Side-chain changes in a nanobody designed against a bacterial VWFA domain-containing protein

The target was a bacterial VWFA domain-containing protein, with the sequence: MRRLPVYILIDTSTSMRGEPIEAVKVGIMSLIESLNQDPYALETVCLSIITYNAKAEQIVPLTEVYKFHFPEIVAKGRSALGEALMMLTEKVSEEVHKNTPTAKGDWEPLLFILSDGGYSGPIAKPVAEFKKIPFAVVVACAAGEKSHIDVLKKITNDVIQISSIDSASIKSYFKWISSSISTASLKIENSGEYDMTIDTLPPLPNEIKVLRSNNN

The starting nanobody, numbered sequentially rather than by an antibody scheme, was: QVQLQESGGGLVQAGGSLRLSCAASGNIFEINAMGWYRQAPGKEREFVAGILQNGRINYADSVKGRFTISRDNAKNTVYLQMNSLKPEDTAVYYCAVLARLPDDPDRPRTYWGQGTQVTVSS

Co-folded model of the target and the binder:
């Protein structure tokens, strides 16, 4: 059975203090509980969490969901998105198994991003390096009406938005992540194929708006 | 090969108790999780309780406070103590074991028991 790597990249800057960061913690807990109840996800899914504020940190290395330990998460500092992408690129290169002449590697990973709308530091080179990694799906969730959508569109065409950074909206995003992972795991189990796009994922909840990708 | 031997089901009055057990045997390299699922007639199989390799225990909301999962590592056996049973708990209960075998130690698989009927009369 090939592994399904899942990376979650979470903005933990100062604007996430209070209700938003607590909703993230509850969302992660609910995500893990849901995956541990899904026998196909238990067989296949490995999950990693990278947070970023003034610096990036992989608080959970790529780990089988039944071994997952809840990390401490604190909101502080600025949003160093470029450093987050560089760390993500490095960790995917280190942790995701490539094909060998004698064995198939892991499935192409899924990436889910929660960004609160700001970033600091350079981004062009980090984005260029990130785009060399073959992800099956990259979804970037813009948290709040004032989020910086233009930068997320440089990362992926699949940008969605929660209209506010309130507890319900953040929890709804993590529930959707859980459903998306479960759908991918079931498809692998049923067909042995993995041709995932955002269109093959479950419907988004009402709290989440799809931002149309426009060709420039 | 992994064999699962389930026992402990049956008929009980509402408010009563039952204890299910499931012993895993065979050439097992490592057990990563053990748990219970149930399926009532006309419904999909649903999670009841699980115990993970790292010691974390999870319960479905519908059984929290009434059911207790435990395991005996020496016997590779998982138990489900079901107290304060309700007619809504009536279902076939399936043991599920996530395990790795020696010939493929990098790939865990889920093994299912045959199921045991639990019937709670009002």
């Amino acid at each position: 059975m090939r592994r399904l790597p899942v990376y979650i990249l979470i903005d933990t800057s100062t604007s996430m203090r209070g209700e938003p960061i607590e909703a993230v913690k509850v969302g992660i807990m609910s995500l893990i509980e849901s995956l541990n109840q899904d026998p196909y996800a238990l067989e296949t899914v490995c999950l990693s969490i990278i947070t970023y504020n003034a610096k990036a940190e992989q608080i959970v290395p790529l780990t089988e969901v039944y071994k997952f330990h809840f990390p401490e998460i604190v909101a502080k500092g600025r949003s160093a998105l470029g450093e987050a992408l560089m760390m993500l690129t490095e960790k995917v290169s280190e942790e995701v198994h490539k094909n060998t002449p004698t064995a198939k590697g892991d499935w192409e990973p899924l990436l889910f991003i929660l960004s609160d709308g700001g970033y600091s530091g350079p981004i062009a080179k980090p984005v260029a390096e990130f785009k060399k990694i073959p992800f099956a799906v990259v979804v970037a969730c813009a948290a709040g009406e004032k989020s910086h959508i233009d930068v997320l569109k440089k990362i992926t065409n699949d940008v969605i938005q929660i209209s506010s950074i309130d507890s319900a909206s953040i929890k709804s995003y993590f529930k959707w992540i859980s459903s998306s992972i479960s759908t991918a795991s079931l498809k692998i189990e049923n067909s042995g194929e993995y041709d995932m796009t955002i269109d093959t994922l479950p419907p988004l909840p009402n709290e989440i708006k799809v931002l149309r990708s426009n060709n420039n | 090969q992994v064999q699962l031997q389930e026992s402990g089901g049956g008929l009980v009055q509402a408010g009563g108790s039952l204890r299910l057990s499931c012993a895993a045997s065979g050439n097992i390299f490592e057990i990563n999780a053990m748990g219970w699922y149930r399926q009532a007639p006309g419904k999909e199989r649903e999670f009841v309780a699980g115990i993970l390799q790292n010691g974390r225990i999870n319960y479905a909301d519908s059984v929290k406070g009434r059911f207790t999962i435990s395991r005996d590592n020496a016997k590779n056996t998982v138990y489900l103590q079901m107290n304060s049973l309700k007619p809504e708990d009536t279902a076939v209960y399936y043991c599920a074991v996530l395990a790795r075998l020696p010939d493929d130690p990098d790939r865990p698989r889920t093994y299912w028991g045959q199921g045991t009927q639990v019937t709670v009369s009002s």

All structures were computed, and each effect reported here reflects how a model rated the predicted interface rather than any measurement.

The first variant, N58→T in the nanobody's CDR2, was favored by the calculation. Asparagine had only grazed target E33 and N36, whereas threonine packed against Q37 in the same helical stretch. Its methyl group may have offered a better packing surface than the polar amide. This variant became the template, the design on which further changes were made.

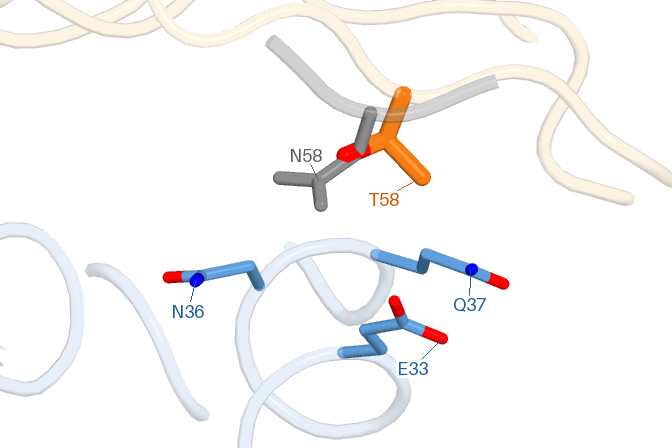
N58→T beside target E33, N36 and Q37, with the old side chain in gray, the new one in orange and target residues in blue. Dashes in these pictures mark polar contacts in a single prediction; some don't hold up in repeat predictions, and the text doesn't count them.

With R109→L in CDR3, the modelled interface deteriorated sharply, and the change was dropped. Arginine had made only marginal contact with target E43, yet the leucine variant could not be placed reliably. So slight a contact explained little, although a positive charge near this glutamate may have mattered.

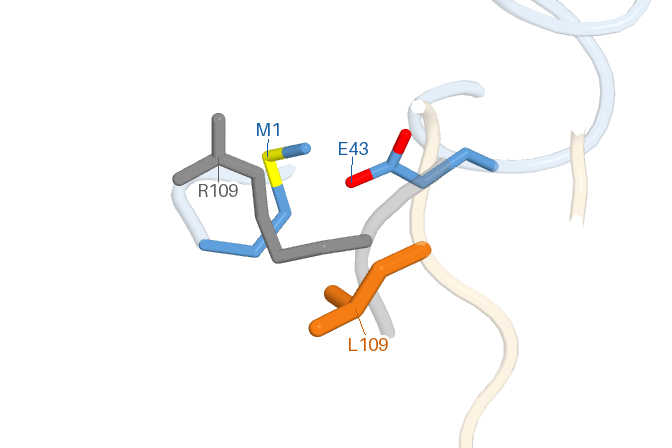
R109→L with target M1 and E43.

P102→R, also in CDR3, left the prediction essentially unchanged. Neither proline nor arginine made a lasting contact with the target, and the template kept its proline.

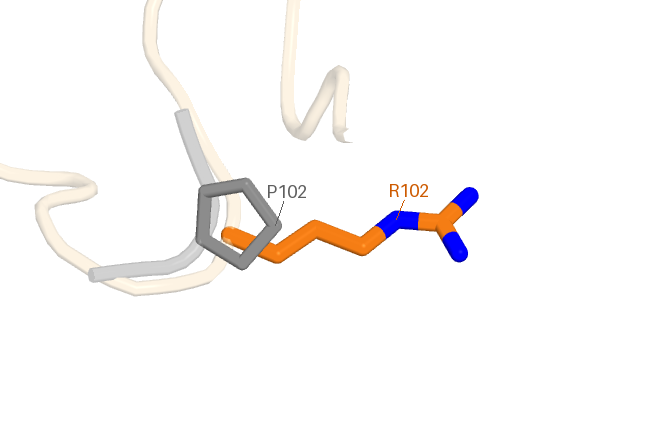
P102→R, with no target residue near enough to be drawn.

A variant combining L98→M, R100→S, R107→K and T110→I in CDR3 was expected to be a much weaker binder and was set aside. In the template, L98 lay against target L42, E43 and Y66, while R100 formed a salt bridge with target E64 and a hydrogen bond with Y66. Binder R107 was hydrogen-bonded to the backbone of target M1, and binder T110 to target E43. No dependable complex emerged, and the loss could not be assigned to any one change.

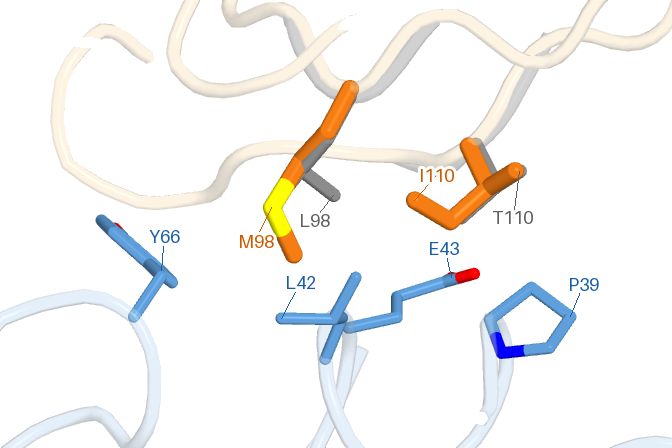
L98→M and T110→I laid onto the template's pose, with target P39, L42, E43 and Y66.

The calculation strongly disfavored L52→T in CDR2, so leucine stayed. It had packed against target Y66, and with threonine the nanobody's position became uncertain. The shorter, more polar side chain probably could not cover the aromatic ring in the same way.

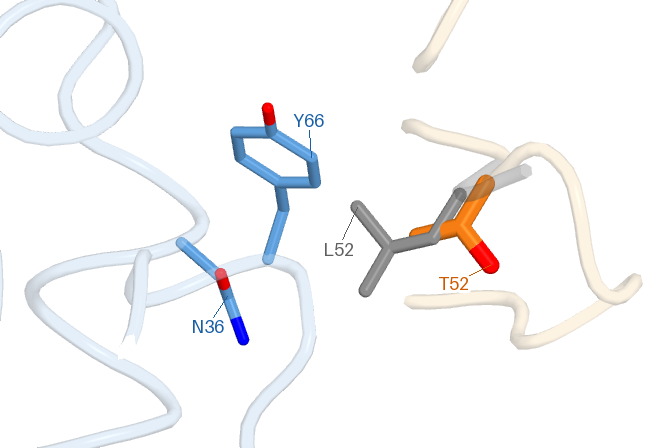
L52→T laid onto the template's pose, with target N36 and Y66.

Making L52→Y and T58→S in CDR2 together with L98→E and R107→Y in CDR3 caused a large deterioration in the modelled interface, and none was kept. The original residues had packed against target M1, Q37, L42, E43 and Y66, while the variant had no well-defined placement. A glutamate at binder position 98 would plausibly be ill suited beside the target's nonpolar L42 and acidic E43, but its effect was not isolated.

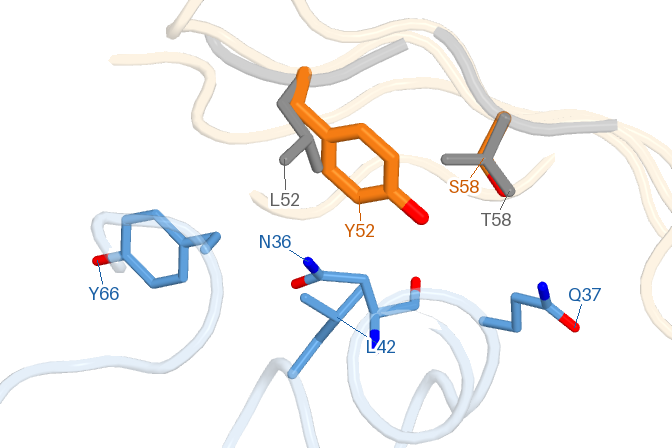
L52→Y and T58→S superimposed on the template's pose, with target N36, Q37, L42 and Y66.

R109→T in CDR3 was heavily disfavored by the calculation, leaving the template as it was. The light contact with target E43 again gave way to an unreliable complex. Since neither a nonpolar nor a small polar residue could stand in, arginine's charge or reach seemed important.

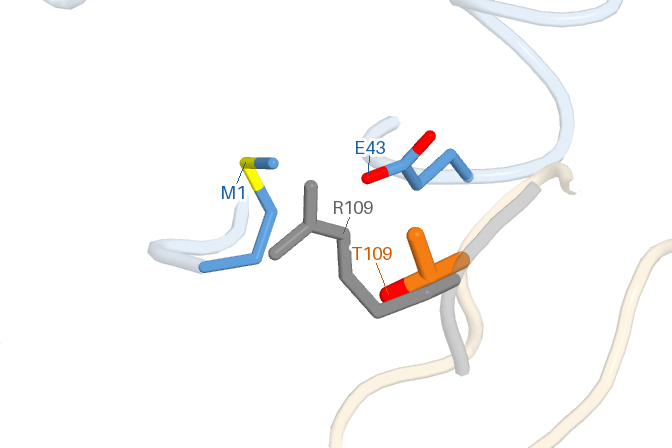
R109→T superimposed on the template's pose, with target M1 and E43.

The CDR2 variant T58→W was expected to be a stronger binder and became the template. Packing shifted from target Q37 to E33 and N36, which the original asparagine had only brushed. The broad indole ring probably covered more of this helix, since even polar side chains offer methylene groups to pack against.

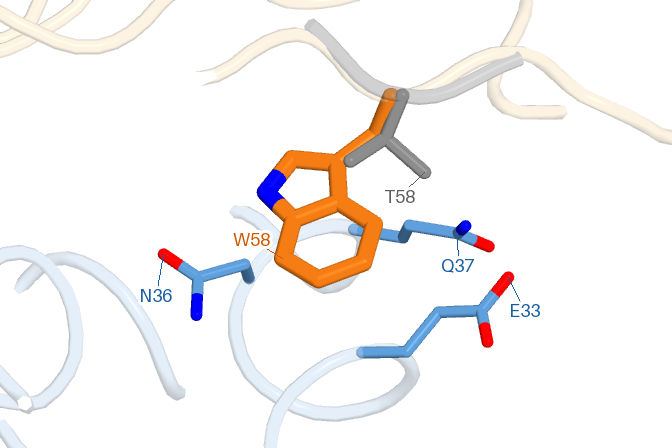
T58→W with target E33, N36 and Q37.

When R107→D, P108→Y, R109→T and T110→Y were introduced together in CDR3, the modelled interface deteriorated severely, and the template was retained. Binder P108 had rested on target Y66, and binder T110 had hydrogen-bonded to target E43. In this template, R109 packed against target M1 and formed a salt bridge with E43, while binder R107 only skimmed M1. The variant gave no trustworthy arrangement. R109→T had been damaging alone and may have sufficed, so little could be concluded about the other changes.

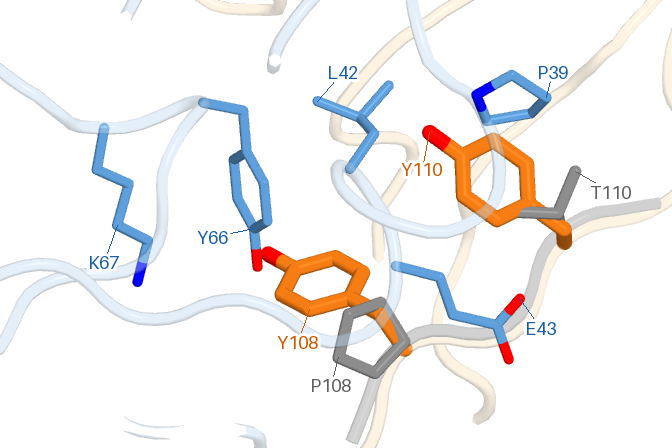
T110→Y and P108→Y laid onto the template's pose, with target P39, L42, E43, Y66 and K67.

F29→S in CDR1 was disfavored by the calculation and was not carried forward. Neither residue touched the target consistently, but the packing of binder R109 against target M1 disappeared. The effect was presumably indirect, perhaps because phenylalanine helped support the binding loops.

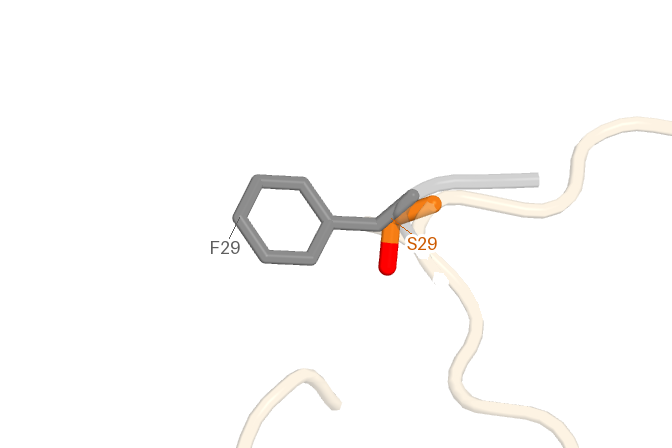
F29→S, with no target residue close enough to appear.

W58→Q in CDR2 gave a predicted weaker binder, so tryptophan remained. Glutamine still packed against target E33 and added a hydrogen bond to its backbone, but no longer packed against N36. Elsewhere, binder R56 gained a salt bridge with target E33, and binder T110 lost its hydrogen bond to target E43. The new polar contacts apparently did not make up for that bond and the ring's wider coverage.

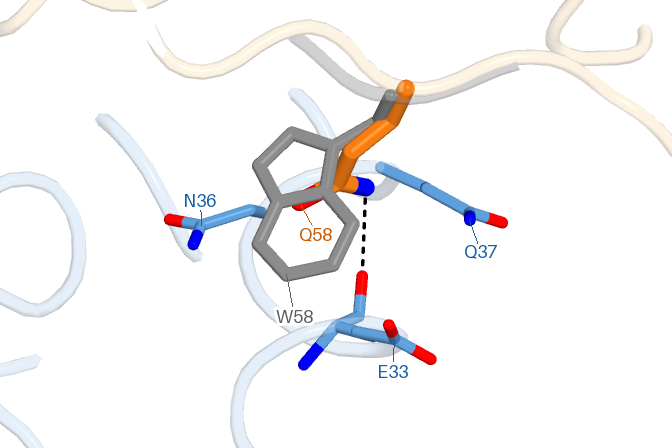
W58→Q with target E33, N36 and Q37.

The modelled interface deteriorated greatly with R107→S in CDR3, which was discarded. Arginine had scarcely reached target M1 in this template, yet the serine variant could not be positioned with confidence. That contact did not account for so large an effect.

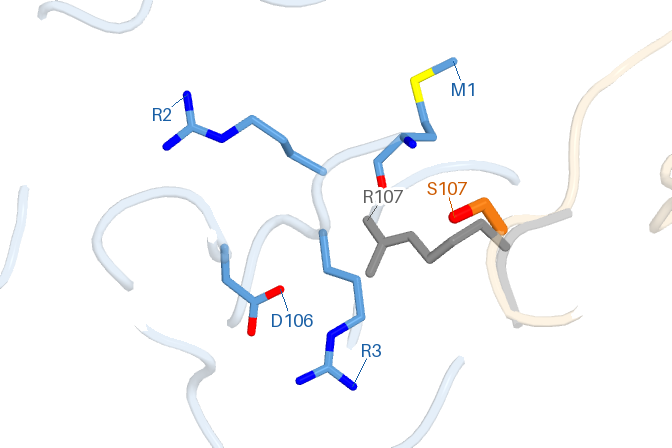
R107→S laid onto the template's pose, with target M1, R2, R3 and D106.

R107→E at the same position was also expected to bind far more weakly, and arginine was kept. Once more, a faint contact with target M1 was replaced by an uncertain complex. Serine and glutamate both lack arginine's length and positive charge, and either property may have helped hold the loop near the start of the target chain.

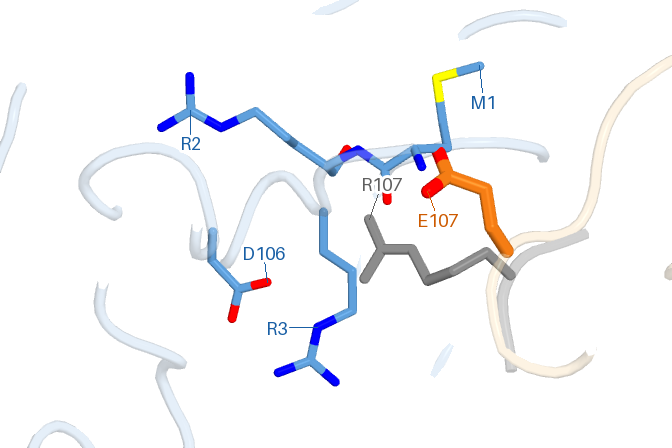
R107→E laid onto the template's pose, with target M1, R2, R3 and D106.

A33→N in CDR1, combined with L98→K, R100→P and T110→S in CDR3, was strongly disfavored by the calculation and was not adopted. Binder A33 had lain at the edge of target L42, and the three CDR3 residues had engaged target L42, E43, E64 and Y66. No convincing binding geometry remained. Burying a lysine or constraining the loop with proline could each have been costly, but the variant did not separate these possibilities.

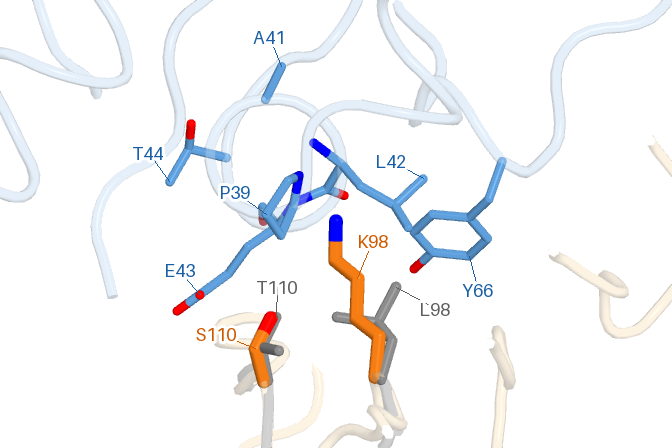
L98→K and T110→S superimposed on the template's pose, with target P39, L42, E43 and Y66 among the residues drawn.

The single CDR3 change L98→W yielded a much weaker predicted binder, and the template stood. Leucine had fitted against target L42, E43 and Y66, whereas tryptophan left the placement unresolved. Hydrophobic character alone appeared insufficient. A need for leucine's size and shape would also be consistent with the combined variants carrying methionine, glutamate or lysine here.

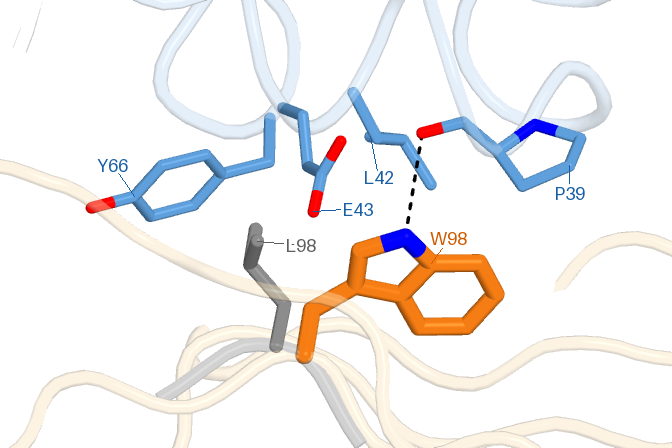
L98→W with target P39, L42, E43 and Y66.

With E30→D and N32→I in CDR1 and R100→K and T110→I in CDR3, the modelled interface improved, and all four changes were kept. Binder position 30 made no steady contact before or after, and I32 packed against target Y66 as asparagine had. Binder K100 only brushed Y66, giving up arginine's hydrogen bond to it and the salt bridge with target E64, but also its closeness to the like-charged target K67. Where T110 had hydrogen-bonded to target E43, I110 did so through its backbone and also packed against target P39, Y40 and E43. Added nonpolar packing and reduced repulsion may both have helped, although no change could be credited alone. T110→I had also appeared in a strongly disfavored combination, a reminder that a group's outcome need not apply to each member.

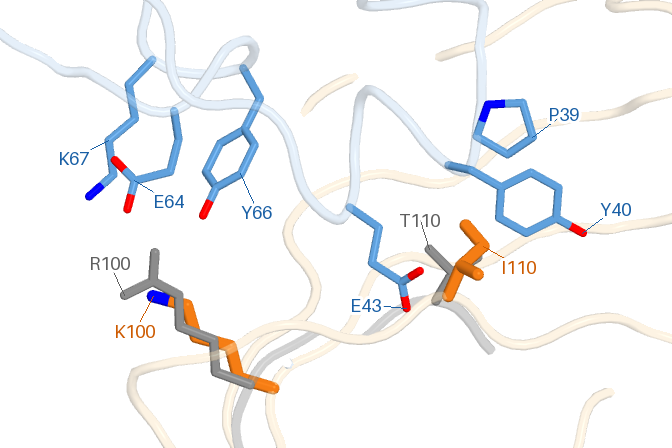
T110→I and R100→K with target P39, Y40, E43, E64, Y66 and K67.

This last variant was the best overall, differing from the start by E30→D, N32→I, N58→W, R100→K and T110→I. Its interface was predicted with confidence, and it was expected to be a much stronger binder than the starting nanobody. Its sequence was: QVQLQESGGGLVQAGGSLRLSCAASGNIFDIIAMGWYRQAPGKEREFVAGILQNGRIWYADSVKGRFTISRDNAKNTVYLQMNSLKPEDTAVYYCAVLAKLPDDPDRPRIYWGQGTQVTVSS

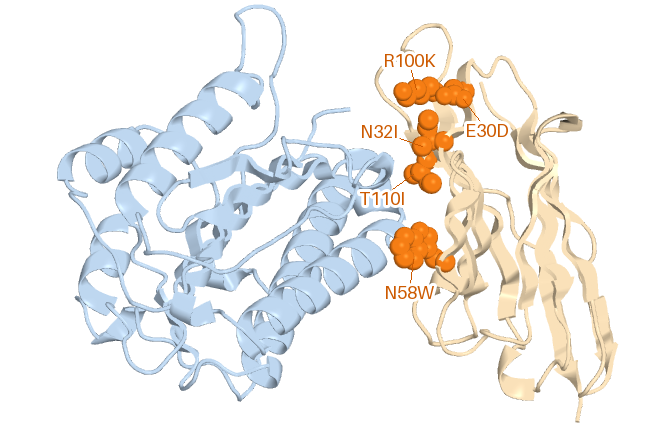
The final complex, with the target in pale blue, the binder in pale orange and side chains that differ from the start as orange spheres.

Overall, the predictions favored nonpolar and aromatic side chains against the target's helical surface from E33 to E43 and around Y66. Binder I32, L52, L98 and P108 gathered around target Y66, with L98 also meeting L42 and E43. Tryptophan was the preferred residue tried at binder position 58, covering target E33 and N36, while isoleucine at 110 lay against target P39, Y40 and E43. The nanobody's framework residues Y37, F47 and W112 completed the interface at target Q37, P39 and Y40, but were never varied.

The predictions also favored keeping arginine at binder positions 107 and 109, near target M1, and phenylalanine at 29, despite their modest or absent contacts. The salt bridge from binder position 100 was dispensable, at least in the final combination. The changes to avoid, as computed, were replacing either of those arginines, putting a small polar residue at 29 or 52, exchanging the ring at 58 for an amide, and enlarging L98 to tryptophan.